A nanobody against a Bacillota SCP2 domain-containing protein

The starting design is a nanobody that sits against an SCP2 domain-containing protein from Bacillota, using all three CDR loops and part of its framework.

Target sequence: MTNEWRTEEVFQEIEKKLNEDPKPIEGMKAVYQYDLSGEDGATYQLHLADGTAKVEKGSPAEADCTLQMDAEDFKEMLLGNLNGTAAFMSGKLKIKGNIGMAMKLENVLRSYDVSQYR

Starting nanobody: QVQLVETGGGLVQPGGSLRLSCTASGFTSSDSFDNWVRQAPGKGLEWLSSIFVPDGFILYADSVKGRFTISRDNAKNTLYLQMNSLQPDDTAVYFCAKVISFGKGEPKIYWGQGTQVTVSS

Backbone model:
Amino acid sequence: MTNEWRTEEVFQEIEKKLNEDPKPIEGMKAVYQYDLSGEDGATYQLHLADGTAKVEKGSPAEADCTLQMDAEDFKEMLLGNLNGTAAFMSGKLKIKGNIGMAMKLENVLRSYDVSQYR
Amino acid sequence: QVQLVETGGGLVQPGGSLRLSCTASGFTSSDSFDNWVRQAPGKGLEWLSSIFVPDGFILYADSVKGRFTISRDNAKNTLYLQMNSLQPDDTAVYFCAKVISFGKGEPKIYWGQGTQVTVSS
Repeated sequence: MTNEWRTEEVFQEIEKKLNEDPKPIEGMKAVYQYDLSGEDGATYQLHLADGTAKVEKGSPAEADCTLQMDAEDFKEMLLGNLNGTAAFMSGKLKIKGNIGMAMKLENVLRSYDVSQYR
Repeated sequence: QVQLVETGGGLVQPGGSLRLSCTASGFTSSDSFDNWVRQAPGKGLEWLSSIFVPDGFILYADSVKGRFTISRDNAKNTLYLQMNSLQPDDTAVYFCAKVISFGKGEPKIYWGQGTQVTVSS
């Protein structure tokens, strides 16, 4: 019910929201990779540069930070139902690279209203 | 050897304040994501707050935002948690945890021994 949208659609909406209001990502230059598992899982990269965001499916570039979790947990994190640091401490979220970069991105993404995914 | 030691716990009345400290020793990396976590009796771990060293980026759980303040003295290698407006359900063992990233590999978590905070009603 709360996860009617597919992961690919969720990333397209994230890209849209970030580019509509790029203030929180101004000054960010990084490639984030999400390795999402489960039935609706896939690999996505979020490319942040020059106040813009671009989502790519797969891993076309070397990532600065990789976040690994179930696709359903990822959607719960975006909705604010799963705290990112708590997920990391419990093992639901695995991070390769700088954890501060991962947590900063999580905080940025939660600032956008994604409640329509419910 | 690496070590994290929490101090500052104790018994406090509702509405009171405490300041917890976590002193780190033996660590060679200056970059870390420092955390406060608590465990109430019979419950799992609850993350409270984080600060990234050295840039000072800070996060709080909604349950403590506005009441708790995380800070760090880099010269003393000490992490702090100022806790105000304490209530009985803040009673828990409080742990600090230091998360250190090594390049693009998996970060490693180091835990302190915990310090007891008891808020009597």

Numbering is sequential along each chain, not an antibody scheme. CDR3 runs alongside target Ile95 to Gly97 and covers target Phe88. CDR1 and CDR2 meet the target helix bearing Ile99 and Met103, while framework Trp47 and Trp111 lie against target Thr85 and Met89, respectively. All structures and outcomes here are computed predictions, and none has been confirmed by experiment. Each mutant is built on the best design so far, the incumbent, and compared with it.

1. Threonine goes in place of Phe52, histidine in place of Leu59 and alanine in place of Gly103. The first two originals contact target Gly100 and Asn107, respectively; the glycine grazes target Gly97 and Asn98. The predicted loss is large. The mutant cannot be placed reliably, so no contact explains it.

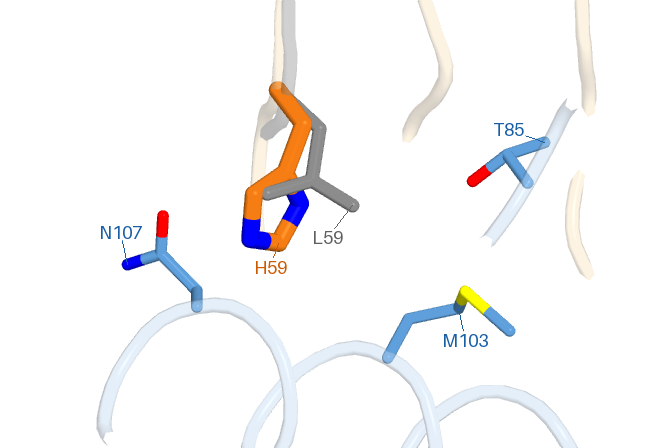
Histidine in place of Leu59, laid onto the earlier pose near target Met103 and Asn107, with the old side chain gray, the new orange and target residues blue. These views use one predicted model apiece and draw its polar contacts as dashes; some don't hold up in repeat predictions, and the text doesn't count them.

2. This mutant has proline in place of Glu106, which rests on target Lys96, and valine in place of Pro107, which meets target Phe88 and Ile95. Predicted binding is improved, making it the incumbent. Those contacts persist, and Val107 adds a backbone hydrogen bond with target Ile95. Valine has the amide hydrogen that proline lacks, a plausible reason, though neither mutation is tested alone.

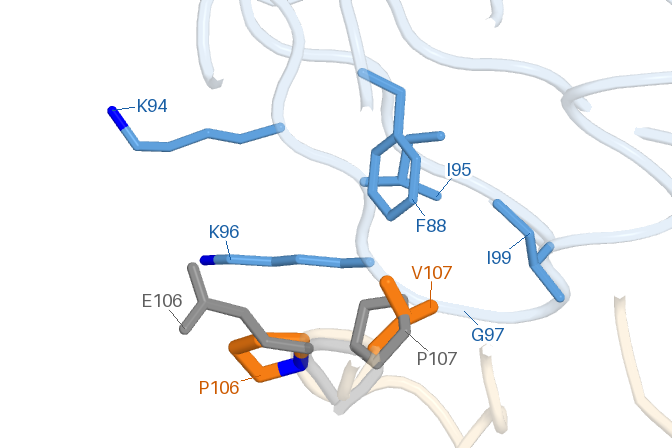
Proline in place of Glu106 and valine in place of Pro107, beside target Phe88, Ile95 and Lys96.

3. Asparagine stands in place of Asp31, which has no stable contact, and leucine in place of Phe33, which touches target Thr85, Ile99 and Met103. The pair is predicted to weaken binding. Asn31 only brushes the target, Leu33 gives up target Thr85, and binder Phe57 leaves target Lys104. Thinner packing may be responsible.

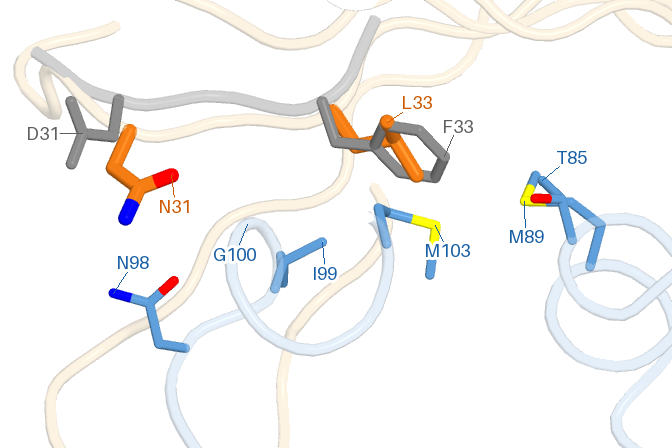
Asparagine in place of Asp31 and leucine in place of Phe33, near target Asn98, Ile99 and Met103.

4. The same two mutations return with alanine in place of Val99, which contacts target Phe88 and Ile99. The result is a predicted gain, and all three carry forward. Ala99 keeps target Phe88, while binder Val107 reaches target Ile99 and binder Phe57 reaches target Met103, although some polar contacts go. Alanine is the only difference from the preceding mutant; its smaller size may let its neighbours settle closer.

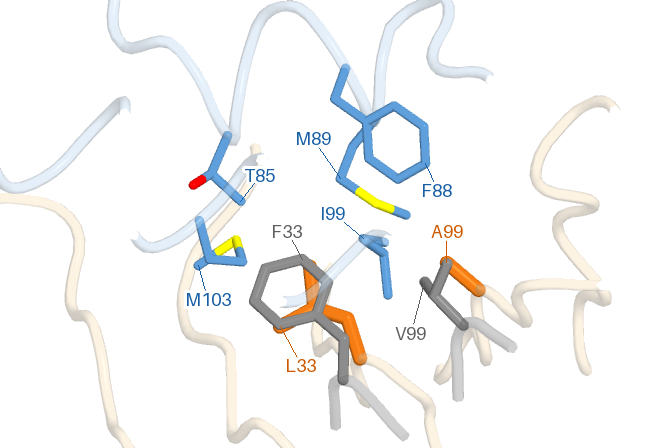
Leucine in place of Phe33 and alanine in place of Val99, facing target Phe88, Ile99 and Met103.

5. Next come aspartate in place of Leu33, which lies on target Ile99 and Met103, and arginine in place of Ser50, which skims target Thr85. Predicted binding is greatly reduced. No dependable pose emerges, but burying a carboxylate against hydrophobic side chains would probably be costly.

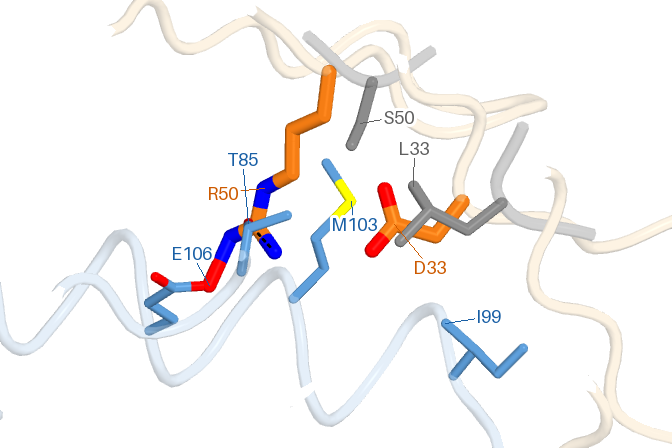
Aspartate in place of Leu33 and arginine in place of Ser50, with target Thr85, Ile99 and Met103.

6. Tryptophan goes in place of both Asn35 and Val107, and proline in place of Ala97. Asn35 contacts target Met89, Ala97 grazes it, and Val107 meets target Phe88, Ile95 and Ile99. Together they are predicted to be very damaging. The pose is uncertain; crowding and backbone strain are both possible causes.

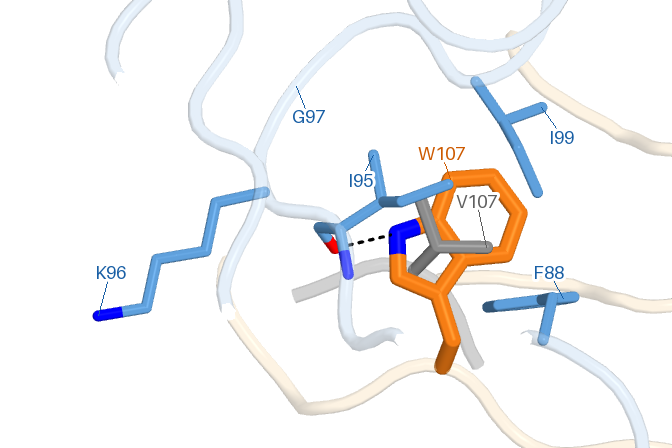
Tryptophan in place of Val107, with target Phe88, Ile95 and Ile99.

7. Here threonine is in place of Lys104, which pairs with target Glu62, and aspartate in place of Pro106, which rests on target Lys96. A large predicted loss follows. Thr104 loses the salt bridge, while Asp106 forms one with target Lys96. The new pair apparently cannot make up for the lysine's charge, the proline's rigidity, or both.

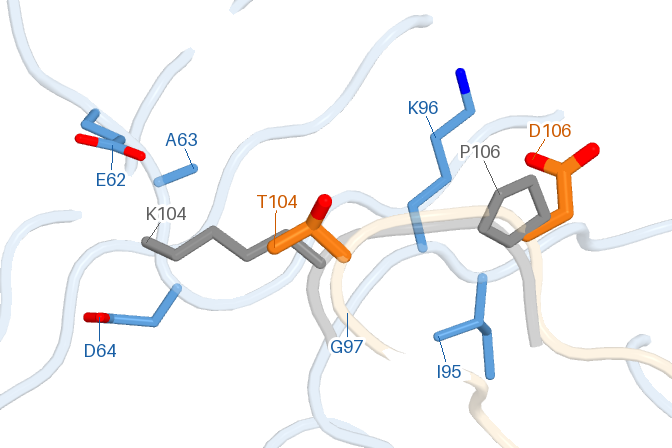
Threonine in place of Lys104 and aspartate in place of Pro106, near target Glu62, Asp64 and Lys96.

8. Arginine appears in place of both Leu33, which touches target Ile99 and Met103, and Ala97, at the edge of target Met89. This is predicted to weaken binding severely. The nanobody finds no convincing position, perhaps because long, charged side chains fit this nonpolar surface poorly.

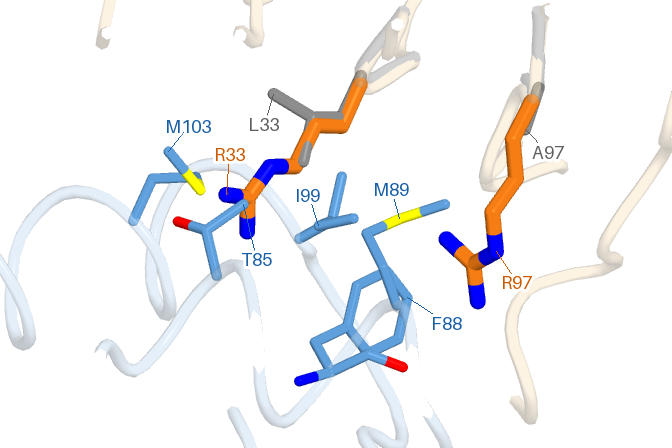
Arginines in place of Leu33 and Ala97, laid onto the earlier pose beside target Met89, Ile99 and Met103.

9. The mutations are isoleucine in place of Leu33, on target Ile99 and Met103, and glycine in place of Ala99, on target Phe88. Predicted binding falls sharply. Ile33 loses target Met103, Gly99 loses target Phe88, and binder Ser101 drops its hydrogen bond to target Ile99. Different branching and a missing methyl probably leave the interface underfilled.

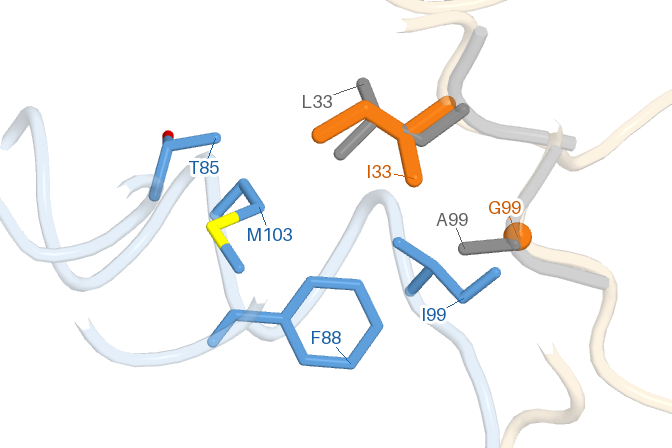
Isoleucine in place of Leu33 and glycine in place of Ala99, facing target Phe88, Ile99 and Met103.

10. Proline in place of Asn35 accompanies valine in place of Ile109; the originals contact target Met89 and Phe88, respectively. The predicted loss is large. Both contacts survive, but binder Trp47, Phe57 and Pro106 lose packing. Proline may distort its strand and shift the binding face.

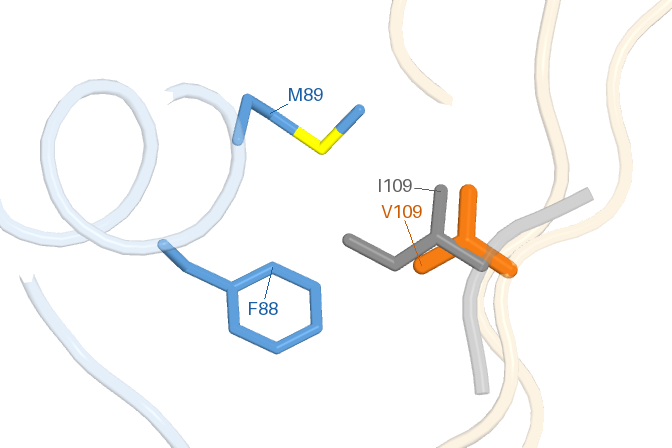
Valine in place of Ile109, beside target Phe88 and Met89.

11. Glutamate goes in place of Lys104, the partner of target Glu62, and tryptophan in place of Val107, which bonds to the backbone of target Ile95. The combination is predicted to be highly damaging. Glu104 makes no lasting contact, plausibly through charge repulsion. Trp107 still packs, but bonds to target Gly97 instead, and binder Ser101 and Gly105 lose their hydrogen bonds, suggesting a displaced loop.

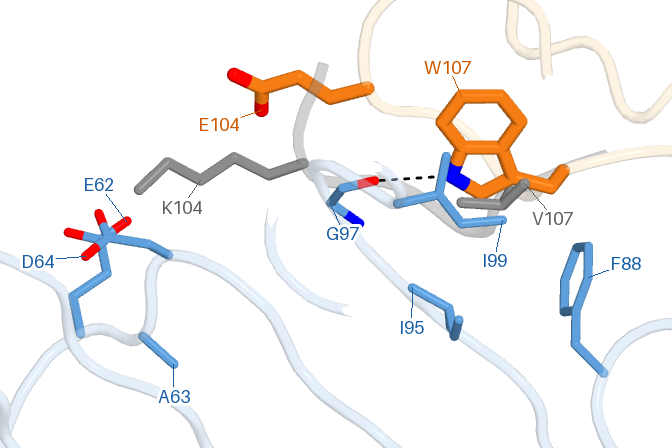
Glutamate in place of Lys104 and tryptophan in place of Val107, near target Glu62, Phe88 and Gly97.

12. This mutant carries leucine in place of Phe57, which lies on target Met103, and lysine in place of Ile58, which has no stable contact. It is predicted to be advantageous and becomes the incumbent. Leu57 only grazes target Met103 and Lys58 finds no partner, so the contacts leave the gain unexplained.

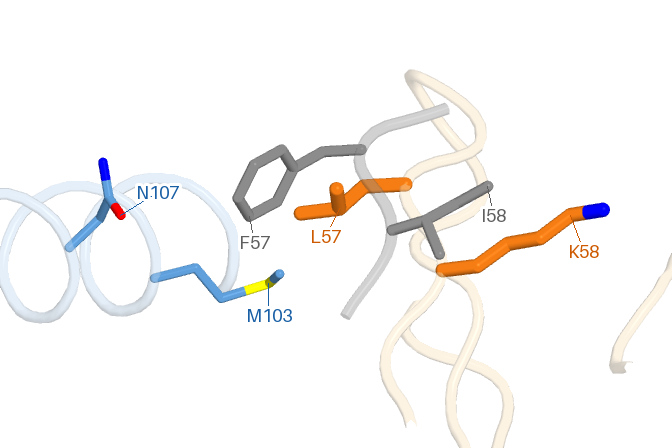
Leucine in place of Phe57 and lysine in place of Ile58, with target Met103 and Asn107.

13. Arginine stands in place of Ser50, which skims target Thr85, and tryptophan in place of Ser101, which bonds to the backbone of target Gly97 and Ile99. Predicted binding is much reduced. Arg50 gains a hydrogen bond to target Thr85, Trp101 trades hydrogen bonds for packing, and binder Val37 and Phe52 lose contacts. A small hydroxyl probably suits that stretch of backbone better than a bulky ring.

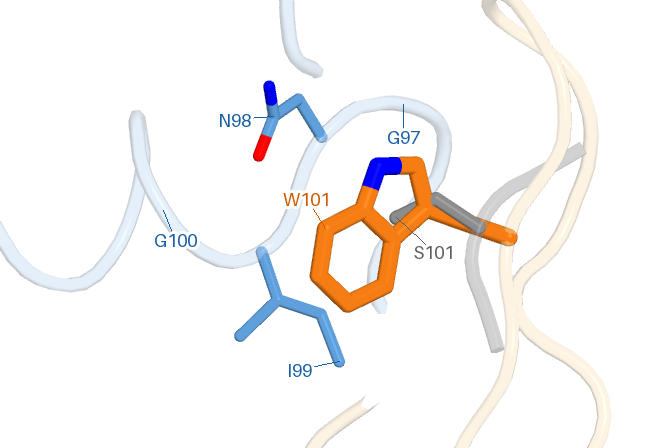
Tryptophan in place of Ser101, against target Gly97, Asn98 and Ile99.

14. Methionine is tried in place of Leu33, on target Ile99 and Met103, with leucine in place of Gly103, which brushes target Gly97 and Asn98. They bring a large predicted loss. Met33 exchanges target Met103 for Thr85, Leu103 has no steady partner, and binder Pro106 leaves target Lys96. The CDR3 turn may need glycine's flexibility, though either mutation could be responsible.

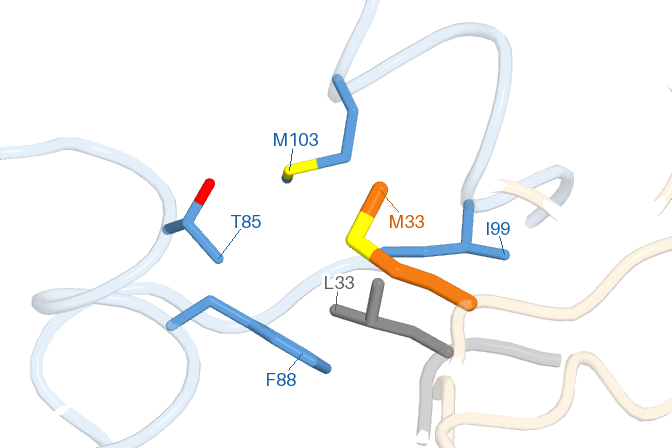
Methionine in place of Leu33, among target Thr85, Ile99 and Met103.

15. Threonine goes in place of Ile100, which grazes target Ile99, and lysine in place of Gly105, whose backbone bonds to target Gly97. Predicted binding is essentially unchanged, and the incumbent stays. Both contacts remain, presumably because neither depends much on the side chain.

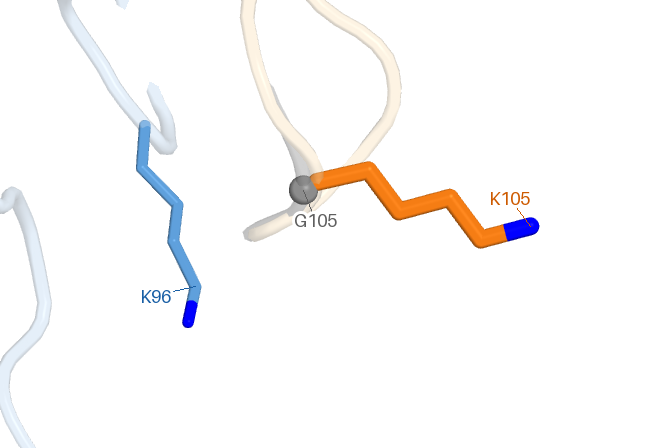
Lysine in place of Gly105, near target Lys96.

16. Glutamate returns in place of Pro106, on target Lys96, with methionine in place of Val107, on target Phe88, Ile95 and Ile99. The pair is predicted to weaken binding greatly. Local contacts hold, but binder Val37, Ser101 and Lys104 lose their links to target Met89, Gly97 and Asp64, respectively. A looser backbone or longer side chain may shift the loop.

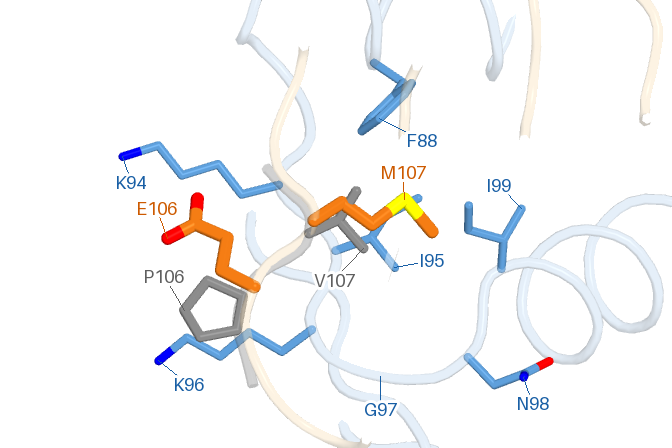
Glutamate in place of Pro106 and methionine in place of Val107, beside target Phe88, Ile95 and Lys96.

17. Phenylalanine in place of Leu33 comes with tyrosine in place of Phe52. Both old residues touch target Ile99 and Met103, and Phe52 also covers target Gly100. The mutations are predicted to be tolerated, without displacing the incumbent. Phe33 adds target Thr85 and Phe88, and Tyr52 hydrogen-bonds to the backbone of target Gly100. Crowding or desolvation may offset these additions.

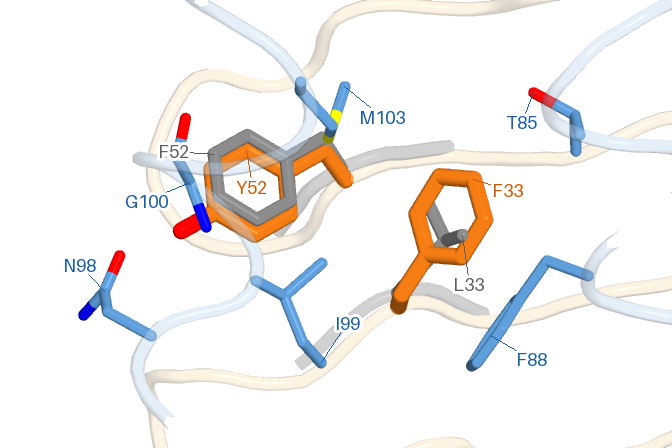
Phenylalanine in place of Leu33 and tyrosine in place of Phe52, near target Phe88, Ile99 and Gly100.

The best design is mutant 12, with predicted binding far better than at the start and a confidently modelled interface. Its new residues are Asn31, Leu33, Leu57, Lys58, Ala99, Pro106 and Val107.

Final nanobody: QVQLVETGGGLVQPGGSLRLSCTASGFTSSNSLDNWVRQAPGKGLEWLSSIFVPDGLKLYADSVKGRFTISRDNAKNTLYLQMNSLQPDDTAVYFCAKAISFGKGPVKIYWGQGTQVTVSS

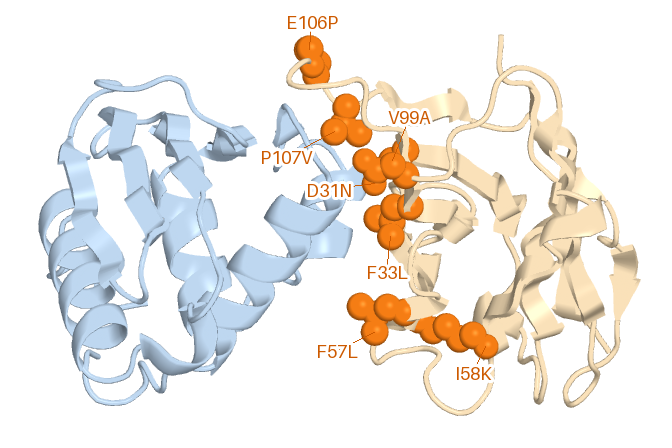
The final complex, with the target pale blue, the binder pale orange and side chains that differ from the start as orange spheres.

The predictions favor closely fitted hydrophobic side chains over target Phe88, Ile99 and Met103. On the binder, that means leucine or phenylalanine at 33, an aromatic ring at 52, alanine at 99, valine at 107 and isoleucine at 109. Binder Asn35, Val37, Trp47 and Trp111 surround target Met89.

They also favor a CDR3 that pairs with the target backbone: a free amide at 107 after Pro106, a small hydroxyl at 101, and a main-chain bond from 105, where the side chain seems to matter less. A positive charge at binder 104 complements target Glu62 and Asp64.

Because the mutations come in groups, the warnings are inferences. The predictions argue against charge at binder 33, arginine at 50, proline at 35 or 97, glycine at 99, bulk at 101 or 107, and losing the lysine at 104. New contacts bring no predicted benefit in the mutants that give up CDR3's hydrogen bonds to target Gly97.